# Editing a minibinder against a Deinococcus DUF4364 protein

The target was a DUF4364 domain-containing protein from Deinococcus, possibly just one domain of it.

Target sequence: MTIAQLPLLPLYILGALQQGPRTSLELYREVPFPVAFPQLRAILDHLQQAFLVRTIGTLRQTQYELCPQTIPCADGYTEEQFTLVLELLNLYRTELELSRVTRLERTCVHQILAAALQQHLVEMTCVGNLQIYTKHVTTRTGHTI

Its binding site was a largely helical, nonpolar surface, approached by a 68-residue minibinder.

Starting binder: SNLLRKVLYFLYKFYGFDEKILRELYYAVKEGKPKKEIKKLIKKLFKGNISPKEVELFAELVIILNSN

Backbone model:
């Protein structure tokens, strides 16, 4: 196993799953480079933890599929709602303030903030028990932030 | 909402790749730069420790992932 082959595996898995759900054995059978099956399973677990794939089917025939990327999920938000929240984060704001201003449910705002944090589009800081959020800001010295 | 962005962030977090190079790669793919330029960034990302066949496969996969 080489360092280059390990990062190819998540790319292959996600590309294959664009074509539809697959079992771990179906994915393994068609990997275009040498890999051990336990490594494939470990990568699938990591992709699940990162919310890029999810499981469907029965315990005997567990299939993996891409998590929805363009359609809001049942506990989700729309792209318009995501943009609305991020536009307000030119200033530091709490989750509660965002919920009140946007008129979105607090759980919806929470999910948007979690996604934005995961994507490095926003930062969170704590002042005591208060969690405040803002978009990446430019410093006065002109450094990228 | 973009699968390519999310998977490149996954590579940064899980494999410790250079974030600046990954960002350059992301925008090169999004802007439709020639595959030659995409491959150059992939070679840079691995500091040359990647075969031509692996570079080709990586490039093809990031282009496919961008179409979503």
């Amino acid at each position: 196993m080489t360092i280059a082959q390990l990062p190819l595996l998540p790319l292959y898995i996600l590309g294959a799953l664009q074509q539809g759900p697959r079992t771990s054995l179906e994915l393994y059978r068609e990997v275009p480079f040498p890999v051990a099956f336990p490594q494939l399973r470990a990568i699938l677990d990591h992709l699940q933890q990162a919310f890029l794939v999810r499981t469907i089917g029965t315990l005997r025939q567990t299939q993996y599929e891409l998590c929805p990327q363009t359609i809001p999920c049942a506990d989700g938000y729309t792209e318009e709602q995501f943009t609305l929240v991020l536009e307000l984060l030119n200033l530091y704001r709490t989750e509660l303030e965002l919920s009140r201003v946007t008129r979105l449910e607090r759980t919806c705002v929470h999910q948007i903030l979690a996604a934005a944090l995961q994507q490095h589009l926003v930062e969170m800081t704590c002042v005591g028990n208060l969690q405040i959020y803002t978009k990446h800001v430019t410093t006065r010295t002109g450094h990228t932030i | 909402s973009n699968l390519l962005r999310k998977v490149l962030y996954f590579l940064y977090k899980f494999y410790g790749f250079d974030e600046k190079i990954l960002r350059e790669l992301y925008y090169a793919v999004k802007e439709g730069k020639p595959k030659k330029e995409i491959k150059k960034l992939i070679k840079k990302l691995f500091k040359g420790n990647i075969s031509p066949k692996e570079v080709e496969l990586f490039a093809e996969l990031v282009i496919i992932l961008n179409s979503n």

Binder helix 1 lay across target P7, P10, L11, L14, H46 and L52, while helix 4 covered target L8, L11 and Y12. Nothing was measured in the laboratory; all structures and outcomes were computed. Each variant was built on the best design so far, called the current lead, and compared with it. Residues below belong to the binder unless marked as the target's.

## Variant 1

With F10L, L57G and V62F, the binder was predicted to bind far less strongly than the starting design, which remained the current lead. No reliable complex emerged. F10 had filled a pocket formed by target P10, H46, L47, A50 and L52, which leucine might underfill. Glycine also removed a side chain facing target L8, and V62F added bulk beside target L11.

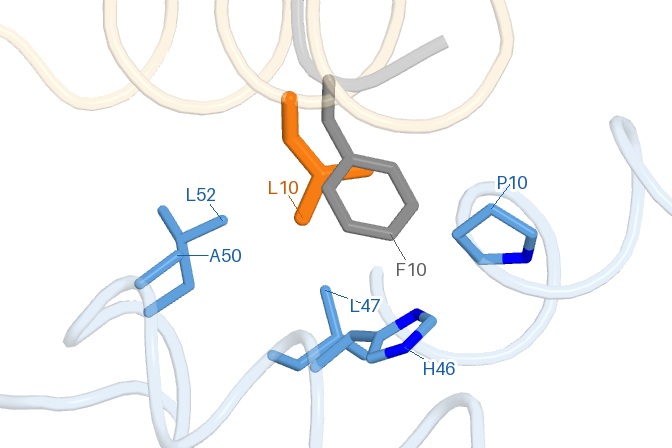
F10L beside target P10, H46, L47, A50 and L52, with the old side chain gray, the new one orange and target residues blue. The close-ups each come from a single predicted structure, whose polar contacts are dashed; a bond that most other predictions lack is treated as absent in the text.

## Variant 2

Predicted affinity following F14Y, L57I and F58Y was much lower, and the edits were dropped. The binder could not be placed with confidence. F14 had touched target H46, and L57 and F58 had shared target L8. A hydroxyl at 58 may have suited that oily surface poorly, though no edit was isolated.

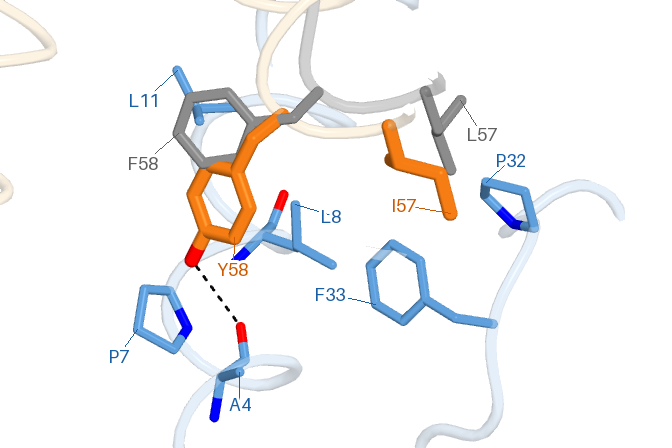
F58Y and L57I near target L8, L11, P32 and F33.

## Variant 3

Under Y27M, L57M and V62A, predicted affinity rose, and this variant became the current lead. Flexible M57 kept target L8 and F33 but left P32, A62 only grazed target L11, and position 27 stayed outside the interface. The binder resettled, with R5 forming a salt bridge to target E79. Less bulk at 62 may have allowed that movement.

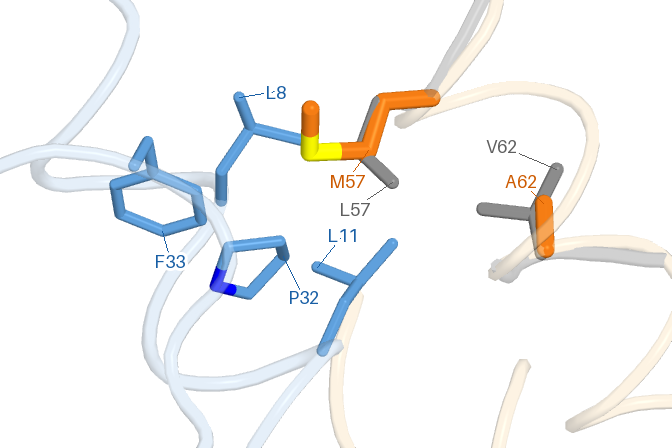
L57M and V62A near target L8, L11, P32 and F33, with the old binder overlaid on the new pose.

## Variant 4

The variant carrying R5H, Y9Q and L61V was expected to bind far less strongly and was discarded. It yielded no dependable structure. Histidine, shorter and mostly neutral, was a poor substitute in R5's salt bridge. Y9 had hydrogen-bonded to target Q118, and L61 had covered target L11 and Y12, which valine might not reach.

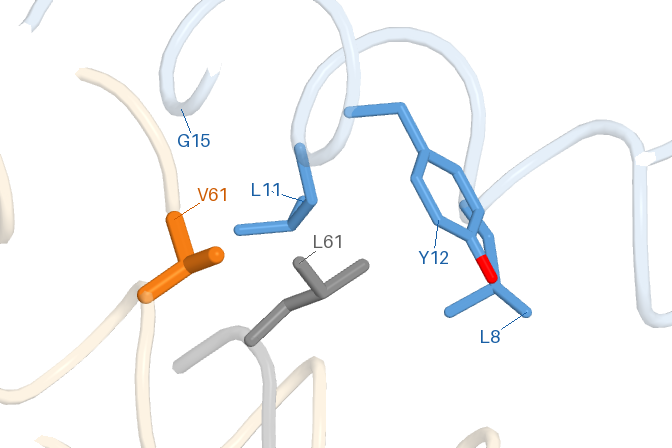
L61V beside target L8, L11, Y12 and G15.

## Variant 5

Computed affinity following N2A, R5N and E54W was far lower, so the current lead stood. Docking was uncertain. N2 had merely brushed target E79, but R5N removed the charge paired with it. Bulky tryptophan replaced E54, which had hydrogen-bonded to target T2 and Q5.

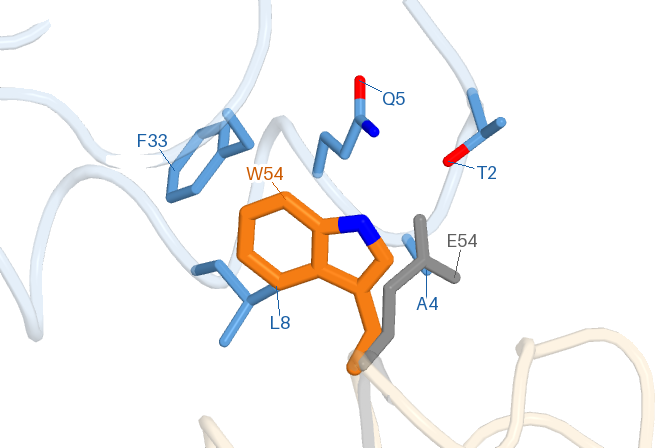
E54W near target T2, Q5 and L8, with the variant overlaid on the earlier pose.

## Variant 6

Under E54D, F58I and L65F, modelled affinity moved upward, and all three edits were carried forward. The shorter D54 hydrogen-bonded to target Y12 instead of T2 and Q5. I58 kept target L11 but released L8, while F65 lay against target L14 and Q18. As the binder moved, its L11 met target L11 and Y15 gained target P7 and P10. Better nonpolar fit may have outweighed the loss of R5's salt bridge.

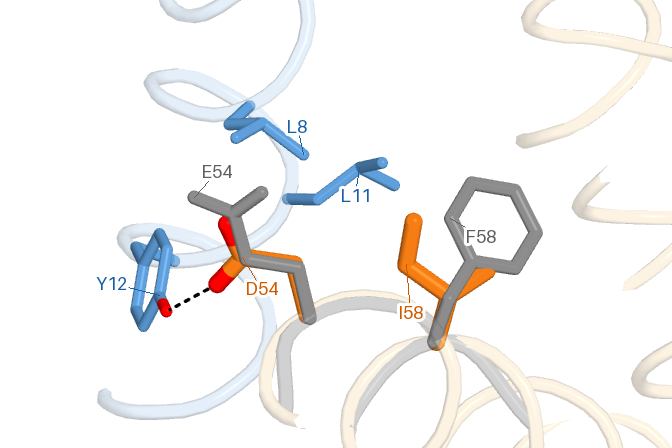
E54D and F58I near target L8, L11 and Y12, with the old binder overlaid on the new pose.

## Variant 7

With N2M, F14Y and I58F, the binder was predicted to bind about as strongly as the current lead, which was retained. M2 reached target E79 and F82, and its backbone hydrogen-bonded to the former. Y14 still met target H46, and F58 still met target L11. Both positions apparently tolerated either side chain here.

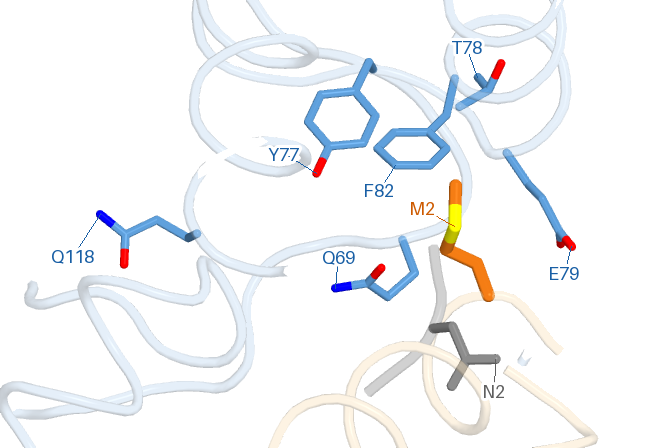
N2M near target Q69, E79 and F82.

## Variant 8

Predicted affinity following Y9Q, Y12I and L61F was much lower, and none was kept. Positions 9 and 12 had offered little contact and now offered no steady one. F61 added target Y12 to its neighbors L11 and G15, but the binder shifted, separating the two L11 residues and pulling I64 from target Q18. The ring may have been too large opposite a glycine.

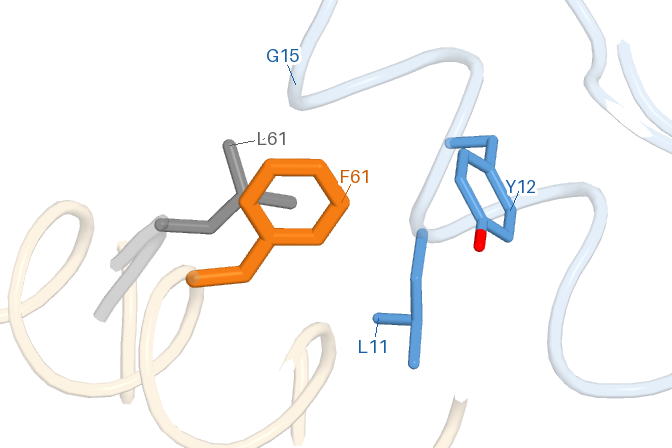
L61F beside target L11, Y12 and G15.

## Variant 9

Under F46M, D54E and F65L, computed affinity fell sharply, leaving the current lead unchanged. No trustworthy complex was obtained. The edits removed F46's ring from target P7 and L8, lengthened the acid bonded to target Y12, and shrank the side chain covering target L14 and Q18. Their separate costs were unknown.

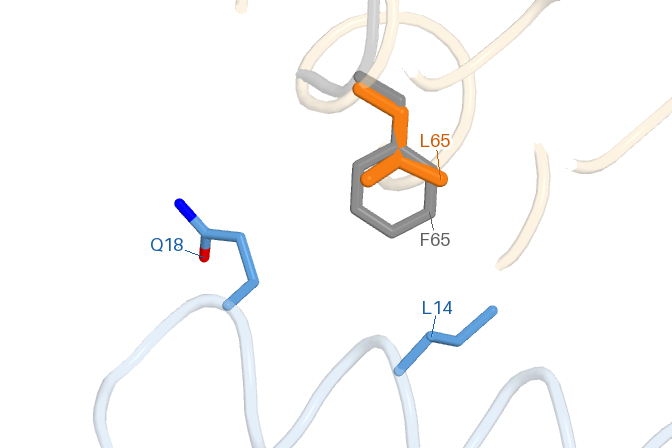
F65L near target L14 and Q18, with the variant overlaid on the earlier pose.

## Variant 10

The variant carrying K13D, E19K and Y26R was predicted to bind more strongly and became the current lead. None of these positions had held a steady contact, and D13 still held none. In the adjusted pose, K19 and R26 hydrogen-bonded to the backbone of target H143 and I145, respectively, while L8 and Y9 also met target I145. Long, positive side chains plausibly suited the carbonyls and terminal carboxylate of the target's tail.

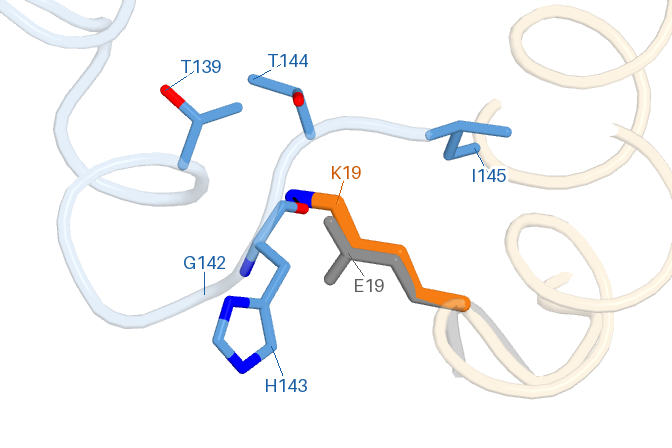
E19K near target H143, T144 and I145, with the old binder overlaid on the new pose.

## Variant 11

Modelled affinity following N2M, Y9K and R23E was essentially unchanged, and the edits were not adopted. Position 2 remained free. Positions 9 and 23 let go of target I145, as did L8, Y12 and K19. Packing around the tail therefore seemed dispensable, and perhaps did not explain the preceding gain.

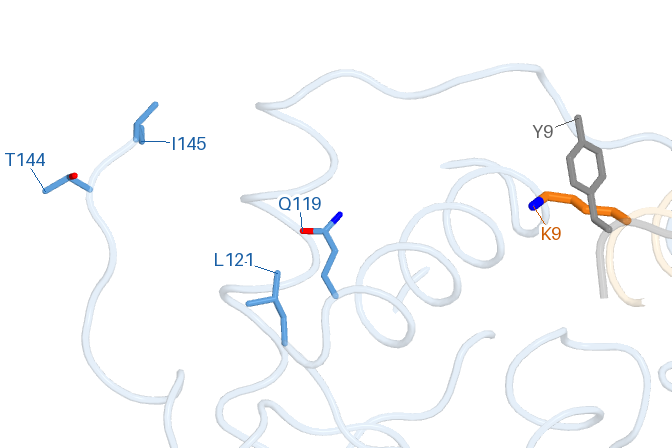
Y9K near target Q119, L121, T144 and I145.

## Variant 12

Under N2M, K6T and D13S, predicted affinity moved downward, so the current lead stayed. T6 preserved the hydrogen bond to target Q69 but traded target Q119 for L52. M2 skimmed target Q69, S13 had no lasting partner, and some tail contacts disappeared. Since N2M had appeared in neutral variants, lost reach at 6 or lost charge at 13 seemed likelier causes.

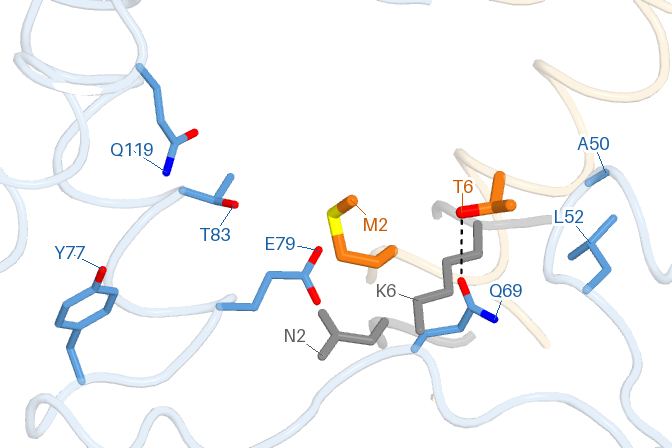
K6T and N2M near target L52, Q69, E79 and Q119.

## Variant 13

With F10L, L11H and Y12F, the binder was expected to bind far less strongly, and the variant was set aside. Its placement was unreliable. Y12 had touched only target I145, but the other edits struck the nonpolar center, shrinking F10 in its pocket and putting polar histidine opposite target L11.

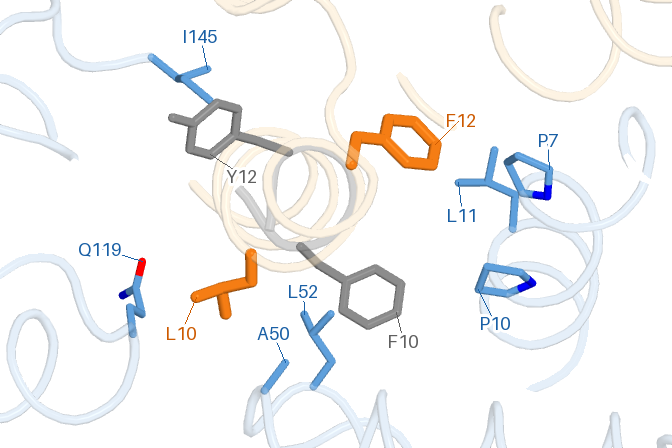
F10L and Y12F near target P10, L52 and I145, with the variant overlaid on the earlier pose.

## Variant 14

Predicted affinity following F10D, F17L and K30R was far lower, and these edits were abandoned. No convincing binding mode was found. Aspartate in F10's mostly nonpolar pocket would probably pay heavily for shedding water. F17L also removed a ring from target P7, whereas K30 had lain outside the interface.

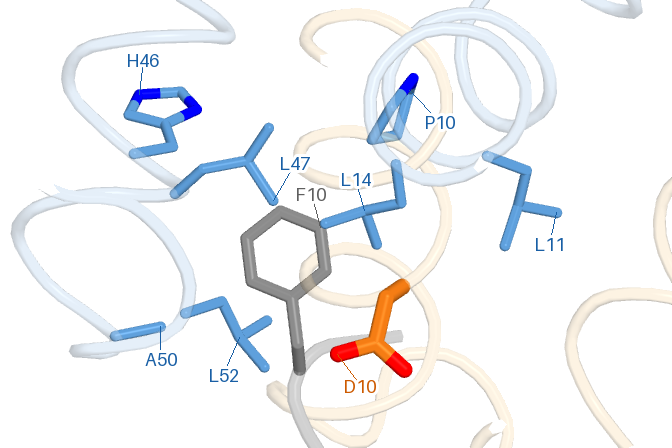
F10D among target P10, H46, L47, A50 and L52, with the variant overlaid on the earlier pose.

## Variant 15

Under L8N, F14W and N68H, computed affinity dropped steeply, and the current lead remained. The complex was poorly defined. L8 had met target I145, and N68 had only brushed target Q69. Tryptophan may have crowded target H46 where tyrosine had fitted, or asparagine may have destabilized helix 1.

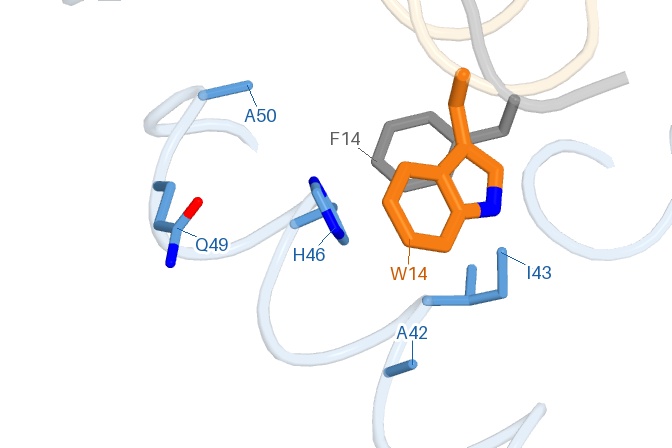
F14W near target I43, H46, Q49 and A50.

## Variant 16

The variant carrying N2I, Y12H and L22W was predicted to bind much less strongly and was not pursued. It gave no credible docking. N2 had lacked a steady partner, and Y12 and L22 had touched only target I145, so the contacts did not explain a loss this large.

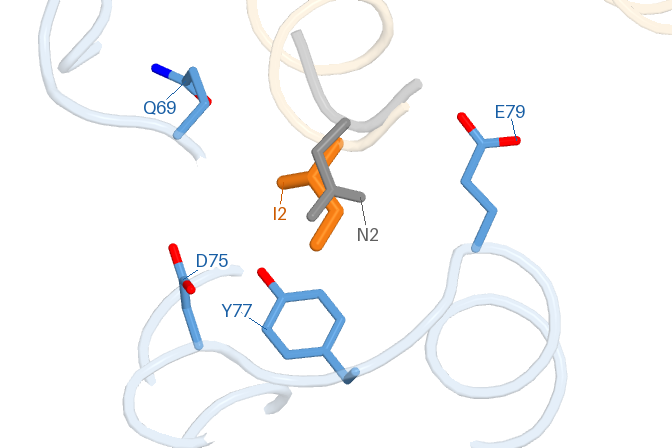
N2I near target Q69, Y77 and E79, with the variant overlaid on the earlier pose.

## Variant 17

Modelled affinity following L11M, K19I and F65H was far lower, and the current lead was kept. In a shifted pose, M11 retained target L11 and added P7. I19 lost the tail, having no amine to bond with target H143. H65 hydrogen-bonded to target Q18 but left L14. Either loss may have contributed.

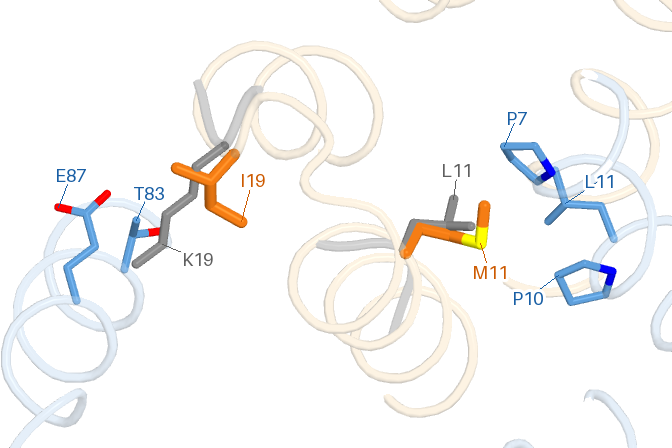
K19I and L11M with target P7, P10 and L11, the old binder overlaid on the new pose.

## Variant 18

Under R5K, Y15R and R23K, predicted affinity fell greatly, and none of the edits was retained. Both lysines lacked steady partners, and several contacts with target I145 vanished. Y15 had covered target L6, P7 and P10, whereas R15 met only P7. Replacing a ring with a charge on that nonpolar patch seemed the likeliest cause.

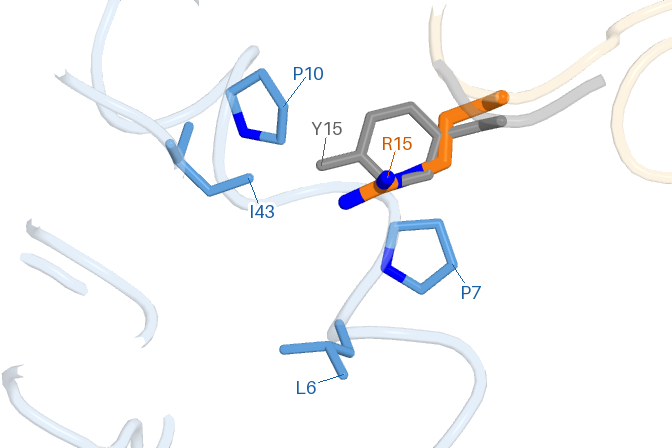
Y15R beside target L6, P7, P10 and I43.

## Variant 19

With Y9K, A62V and F65L, the binder was predicted to bind about as strongly as the current lead, which stayed in place. K9 lost target I145, position 62 remained out of contact, and L65 released target L14 and Q18. However, L61 now reached target L14 and M57 reached target L11, perhaps compensating. F65L alone thus seemed unlikely to explain variant 9.

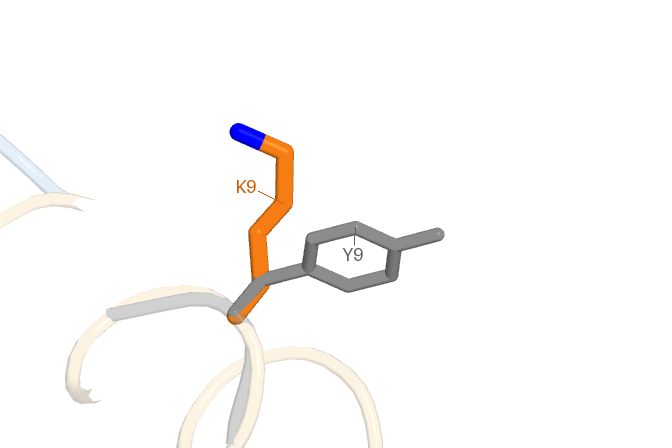
Y9K with the old binder overlaid on the new pose and no target residue near enough to draw.

## What the target wants

Variant 10 was the best design overall, with a confidently modelled interface and far higher predicted affinity than the start. It carried K13D, E19K, Y26R, Y27M, E54D, L57M, F58I, V62A and L65F.

Final binder: SNLLRKVLYFLYDFYGFDKKILRELRMAVKEGKPKKEIKKLIKKLFKGNISPKDVEMIAELAIIFNSN

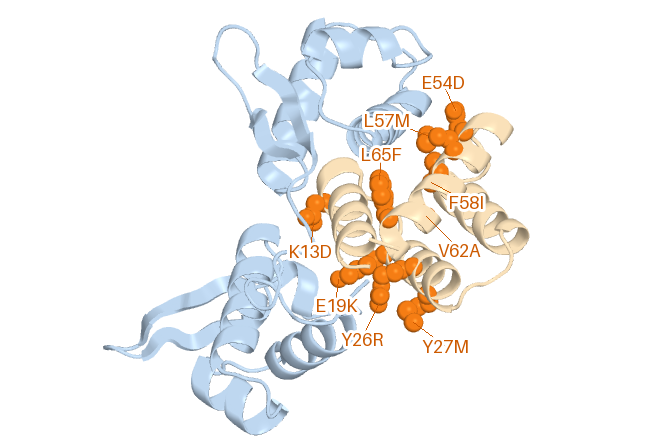
The final complex, with the target pale blue, the binder pale orange and side chains differing from the start as orange spheres.

Because edits always came in groups, preferences at single positions remained inferences. The predictions favored an aromatic face on helix 1, with F10 in the pocket by target L47 and L52, phenylalanine or tyrosine at 14 against target H46, and Y15 over target L6, P7 and P10. Around target L11 they favored nonpolar side chains, namely leucine at 11 and 61 and isoleucine or phenylalanine at 58. Nearby, M57 and a nonpolar residue at 65 suited the surface.

At the rim, the predictions favored D54 bonding to target Y12, lysine at 6, and positive residues at 19 and 26 facing the target's tail, although packing against target I145 appeared optional. They disfavored variants that shrank F10, changed the size of L61, put tryptophan at 14, or brought charged or polar side chains into the nonpolar center.